# Editing a two-helix minibinder against a bacterial 4Fe-4S ferredoxin

The starting design is a 63-residue minibinder that lays both its helices across the target, a bacterial 4Fe-4S ferredoxin.

Target sequence: MAKNTTVEEARAAIEQDFKQGYDLPVYVYKPWCKSCEICVAFCPKQVLEMGEDRKPRLARPRDCIRCRQCELRCPDLAIFVCEEKAK

Starting design: SMSVAERLERFYDRIDRIRDEMYEEMRSKGLSPGERRKLMRKYMRKMNREIDEFYDELDALEN

This is the structural model for those sequences.
Amino acid sequence: MAKNTTVEEARAAIEQDFKQGYDLPVYVYKPWCKSCEICVAFCPKQVLEMGEDRKPRLARPRDCIRCRQCELRCPDLAIFVCEEKAK
Amino acid sequence: SMSVAERLERFYDRIDRIRDEMYEEMRSKGLSPGERRKLMRKYMRKMNREIDEFYDELDALEN
């Protein structure tokens, strides 16, 4: 842990790890991901692809049908499908 | 009081504990797809609460 971490640096770290879930149909917690690529392979709409960091990213978020194949098949439990509207 | 670095470390420790709990629950049960979805939702809510609270903590320190 860096002893001189600023609030700005802490925000950046959290945004890097968690921000992908905002308004997006799929939420990836990158620190848990082991880069197995199963979620990319099983996405029927090819919403996901591996990014430069070898973690999934949403290339086509509008095409997601929330089928949950990525969530169901992730062995590391690192990917979550967000519900469209909670009551 | 606690430094930002210590607060960040404690936050990640809490997230790691949530993951450990989820792994144990998922591995200790024969889960149908529906049961898996319910547990994923439970743990996503726990993580989102922790994340939201930490953003509030950071906002308080800055402002």

All structures and binding outcomes here are computed, not measured.

The binder's nonpolar face covers target Ile14, Phe18, Trp32, Leu77 and Phe80. At one end, binder Asp59 and Glu62 form salt bridges with target Arg11. Toward the other, binder Arg19 and Arg37 sit near like charges, target Lys34 and Arg68. Each round edits the working design, meaning the best one so far.

## Round 1: Val4Ile and Arg36Glu

Here is the call for this pair: predicted binding is down. Binder Val4 normally rests on target Thr5, Thr6 and Val7, while binder Arg36 only grazes the surface around target Leu72. The variant has no reliable pose, so contacts cannot explain the loss.

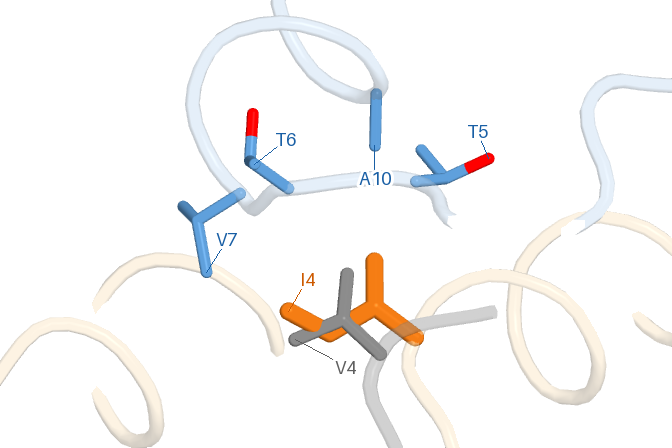
Val4Ile, with the old side chain gray, the new one orange, and target Thr5, Thr6, Val7 and Ala10 blue. Each close-up shows one of several predicted models, with close polar atoms joined by dashes; the text goes by what most predictions agree on, which may be fewer bonds.

## Round 2: Met40Arg and Tyr55Leu

Computed for these edits: tighter binding. Binder Met40 lies against target Glu71, Leu77 and Phe80, whereas arginine hydrogen-bonds to the backbone of target Leu72 and Cys74. Binder Leu55 covers target Ile14 as the tyrosine does. Arginine's ability to donate hydrogen bonds to carbonyls is a plausible reason, though neither edit is tested alone. Both carry forward.

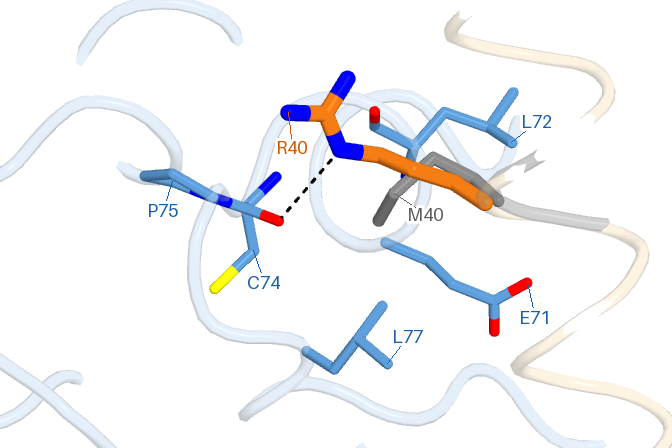
Met40Arg near target Glu71, Leu72 and Cys74, with the old binder overlaid on the new pose.

## Round 3: Asp16Ser and Arg40Val

With these edits in place, the binder is predicted to underperform the working design. Serine drops binder Asp16's hydrogen bond to target Trp32. Valine touches target Leu77 and Phe80 but cannot replace arginine's bonds to the backbone. Either loss could matter.

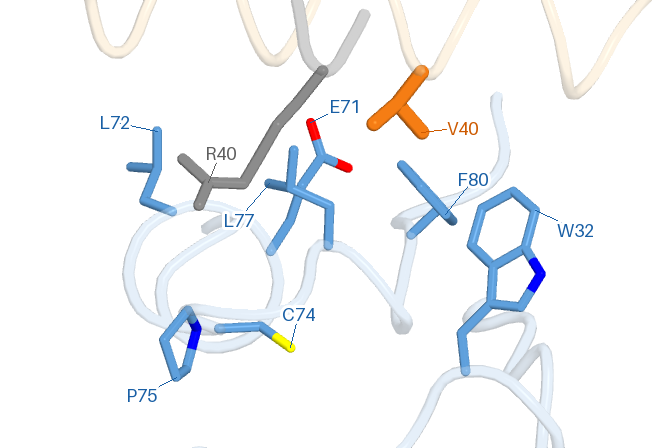
Arg40Val among target Leu72, Cys74, Leu77 and Phe80.

## Round 4: Arg19Phe and Arg37Trp

This pair versus the working design: far weaker predicted binding. Binder Arg19 bonds to the backbone of target Trp32 and Asp76 and pairs with the latter's charge, while binder Arg37 just brushes target Leu72. Phenylalanine offers none of that polar chemistry, but without a dependable pose the cause stays uncertain.

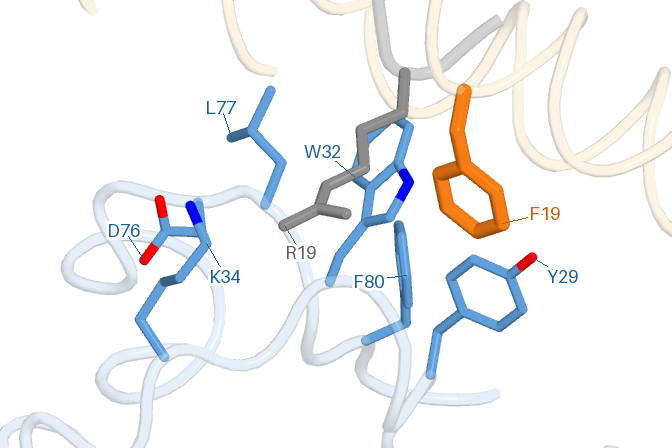
Arg19Phe beside target Trp32, Lys34, Asp76 and Leu77.

## Round 5: Arg19Pro and Arg40Met

The call here is that modelled binding falls. Binder Pro19 still touches target Trp32 and binder Met40 meets target Glu71, but both arginines' hydrogen bonds disappear, along with the salt bridge to target Asp76. Proline may also distort the first helix.

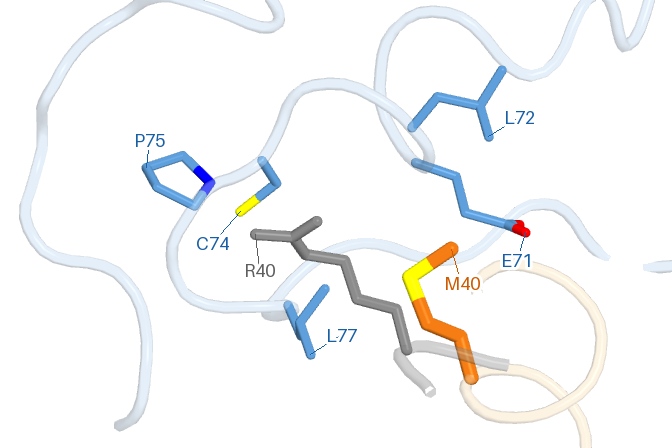
Arg40Met beside target Glu71, Leu72 and Cys74.

## Round 6: Ala5Glu, Arg7Lys and Ser28Lys

Computed for this trio: essentially unaltered binding. Binder Ala5 sits against target Lys3, and glutamate only skims it, despite the opposite charge. Binder positions 7 and 28 have no lasting target contact before or after, which fits the result. The working design stays.

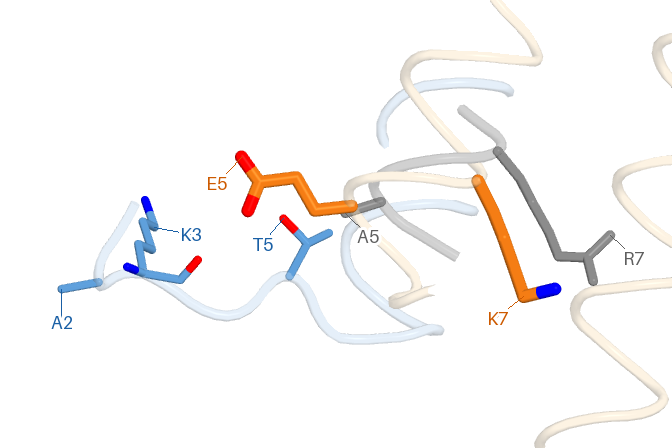
Ala5Glu and Arg7Lys, shown with target Ala2, Lys3 and Thr5.

## Round 7: Ala5Tyr and Leu8Trp

With these aromatics in place, the binder is expected to trail the working design. Tyrosine spreads over target Met1, Ala2 and Lys3, but tryptophan loses leucine's contact with target Ile14. Farther along, binder Arg19 loses its polar bonds to target Trp32 and Asp76, suggesting that the added bulk shifts the helix.

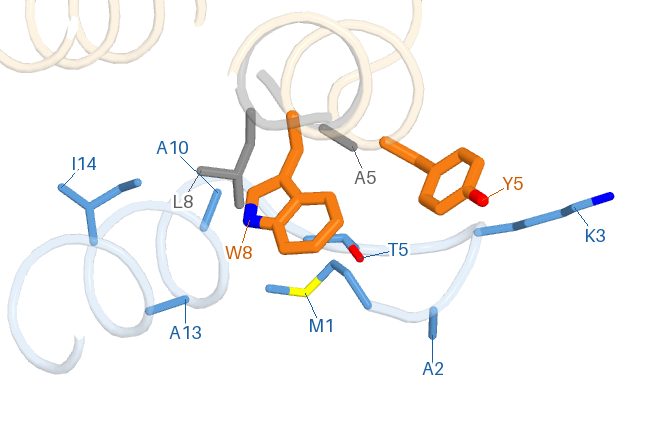
Ala5Tyr and Leu8Trp near target Met1, Lys3, Ala10 and Ile14.

## Round 8: Asp16Leu and Arg40Tyr

Against the working design, this pair is predicted to bind more weakly. Leucine cannot keep binder Asp16's hydrogen bond to target Trp32, and tyrosine is unlikely to copy arginine's hold on the backbone of target Leu72 and Cys74. No trustworthy pose emerges to confirm either idea.

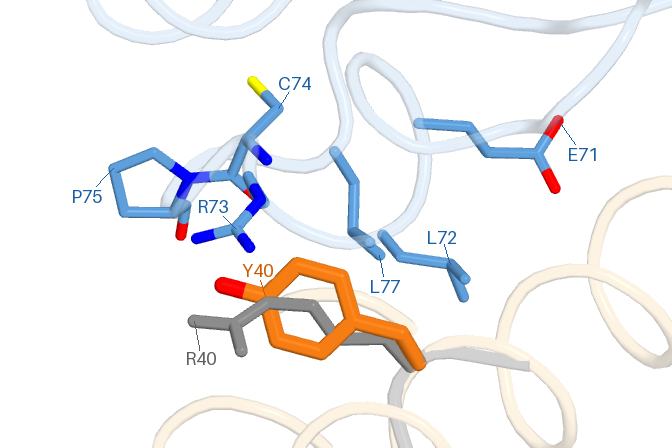
Arg40Tyr overlaid on the earlier design's pose, near target Glu71, Leu72 and Cys74.

## Round 9: Arg19His and Ile51Val

Here is the prediction: binding is about flat. Histidine gives up the salt bridge but still touches target Trp32 and bonds to the backbone of target Asp76, hinting that this bond matters more than the charge. Valine keeps isoleucine's contact with target Phe18 and loses target Lys19. Neither edit is kept.

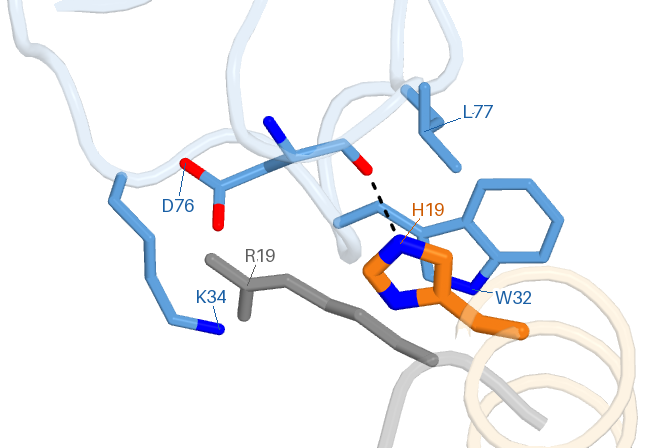
Arg19His beside target Trp32, Lys34, Asp76 and Leu77.

## Round 10: Ile51Phe and Glu62Ile

Computed for this pair: much weaker binding. Phenylalanine may crowd the spot where binder Ile51 meets target Phe18 and Lys19, and isoleucine cannot form binder Glu62's salt bridge with target Arg11. Both explanations are tentative because the variant cannot be placed reliably.

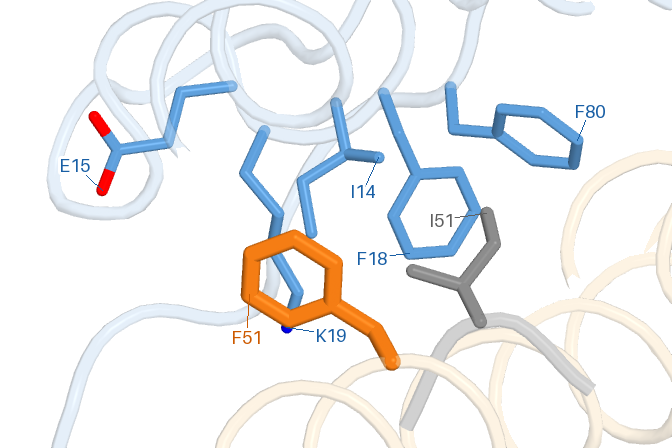
Ile51Phe near target Ile14, Phe18 and Lys19.

## Round 11: Arg37His, Met44Phe and Ile51Val

With this trio in place, the binder is predicted to outbind the working design. Histidine hydrogen-bonds to target Arg68 and Glu83, where arginine hardly engages. Binder position 44 trades target Glu71 and Leu77 for Tyr27 and Cys82 while keeping Phe80, giving its new ring aromatic neighbours. Binder Val51 stays on target Phe18. The polar bonds and the ring packing could each help, and all three edits carry forward.

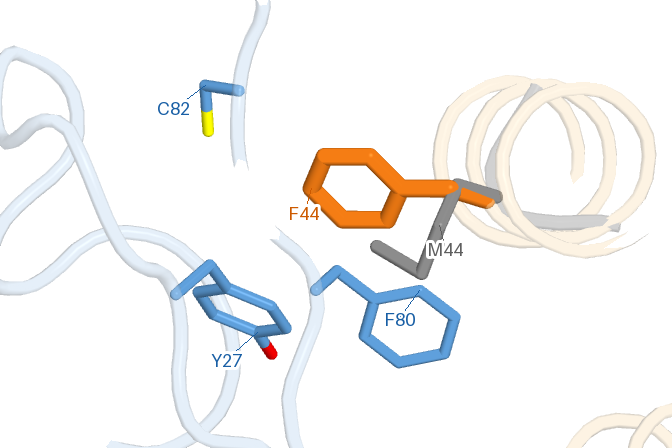
Met44Phe near target Tyr27, Phe80 and Cys82, with the old binder overlaid on the new pose.

## Round 12: Tyr23Arg and Arg41Met

These edits versus the working design: stronger predicted binding. Binder Arg23 keeps tyrosine's contact with target Leu77 and adds a salt bridge to target Asp76. Binder position 41 exchanges its salt bridge with target Glu83 for packing on target Phe80, possibly burying that ring better. Both are kept, with the credit unassigned.

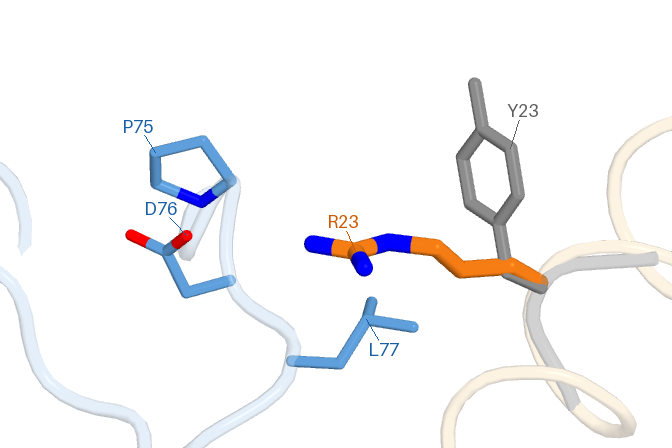
Tyr23Arg beside target Pro75, Asp76 and Leu77.

## Round 13: Val4Asn and Met41Trp

The call for this pair: predicted binding is sharply down. Asparagine bonds to the backbone of target Thr5 but loses valine's contact with target Val7. Tryptophan lies on target Cys82 and Glu83 instead of Phe80. The new contacts apparently fail to repay the lost nonpolar packing.

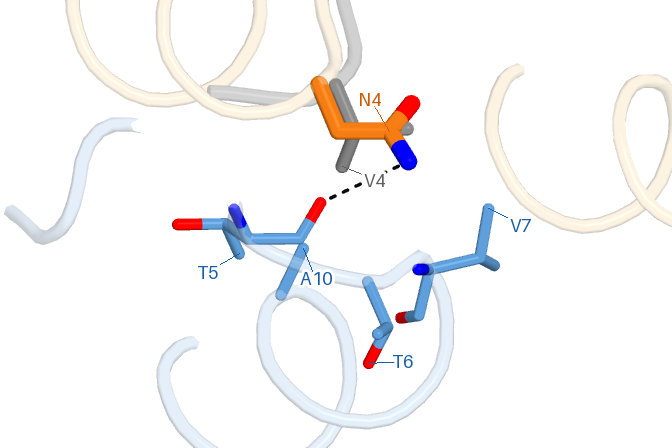
Val4Asn beside target Thr5, Thr6 and Val7.

## Round 14: Phe44Asp and Asp59Glu

Computed binding for these edits is far weaker. Binder Asp44 scarcely reaches target Phe80 and leaves target Tyr27 and Cys82, and a carboxylate probably suits that nonpolar patch poorly. Binder Glu59 keeps its charge yet loses the salt bridge to target Arg11, so it may share the blame.

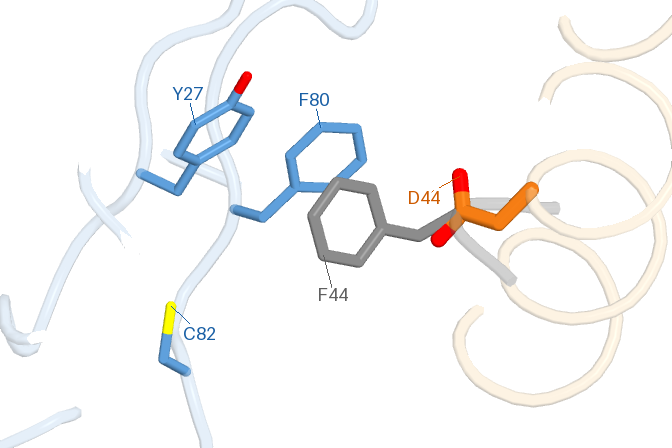
Phe44Asp facing target Tyr27, Phe80 and Cys82.

## Round 15: Phe11Val and Met41Phe

With this pair in place, the binder is modelled to fall short of the working design. Binder Phe11 covers target Ile14 and Phe18, whereas valine only grazes the former. Binder Phe41 finds no stable contact to replace methionine's with target Phe80. Both changes seem to thin the hydrophobic interface.

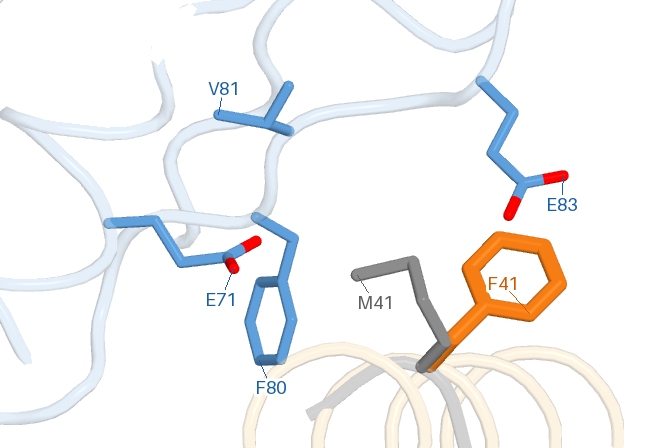
Met41Phe, shown with target Glu71, Phe80, Val81 and Glu83.

## Round 16: Met26Ile and Asn48Lys

Against the working design, predicted binding is stronger. Isoleucine touches target Leu77 as methionine does, and lysine brushes target Tyr22 from a previously unengaged position. Binder Met41 gains target Val81, but the salt bridges from binder Arg23 to target Asp76 and from binder Asp52 to target Lys19 go. The contacts do not clearly explain the gain. Both edits are kept.

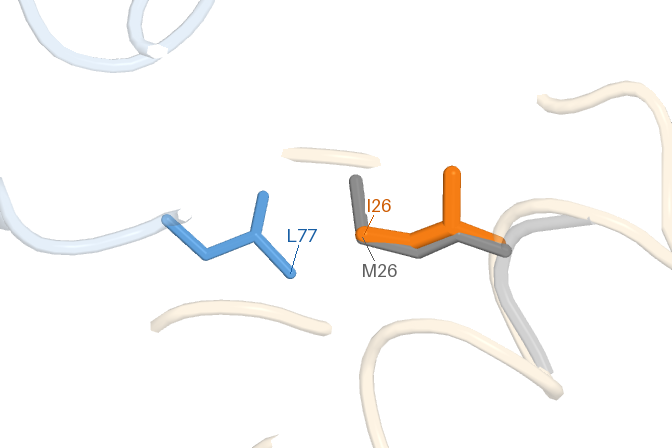
Met26Ile beside target Leu77.

## The resulting design

Best design overall: SMSVAERLERFYDRIDRIRDEMREEIRSKGLSPGERHKLRMKYFRKMKREVDEFLDELDALEN

It carries Tyr23Arg, Met26Ile, Arg37His, Met40Arg, Arg41Met, Met44Phe, Asn48Lys, Ile51Val and Tyr55Leu. Its interface is confidently modelled, and its predicted binding is far better than the starting design's.

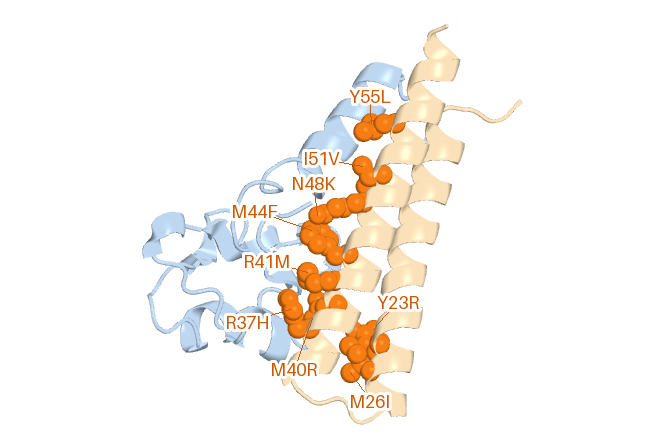
The final complex, with the target pale blue, the binder pale orange and side chains changed from the start as orange spheres.

## What this target wants

The predictions favor a broad nonpolar face with well-fitted side chains, although grouped edits make each preference an inference. Binder Phe11, Ile15, Val51, Phe54 and Leu55 cover the patch formed by target Ile14 and Phe18. Around target Phe80, the preferred binder combination is an aromatic ring at 44 and a flexible methionine at 41.

The target stretch from Glu71 to Ile79 appears to want hydrogen-bond donors for its backbone. Binder Arg40 ends up bonding there to target Glu71, Leu77 and Ile79, and arginine or histidine at binder 19 serves target Asp76. The predictions also favor binder His37 beside target Arg68, binder Asp16 at target Trp32, and binder Asp59 and Glu62 at target Arg11.

On the same evidence, avoid replacing the binder's donors at 19 and 40 with hydrophobic residues, putting aromatics at 8, 41 or 51, shrinking Phe11, swapping out Val4, or placing an acid at 44.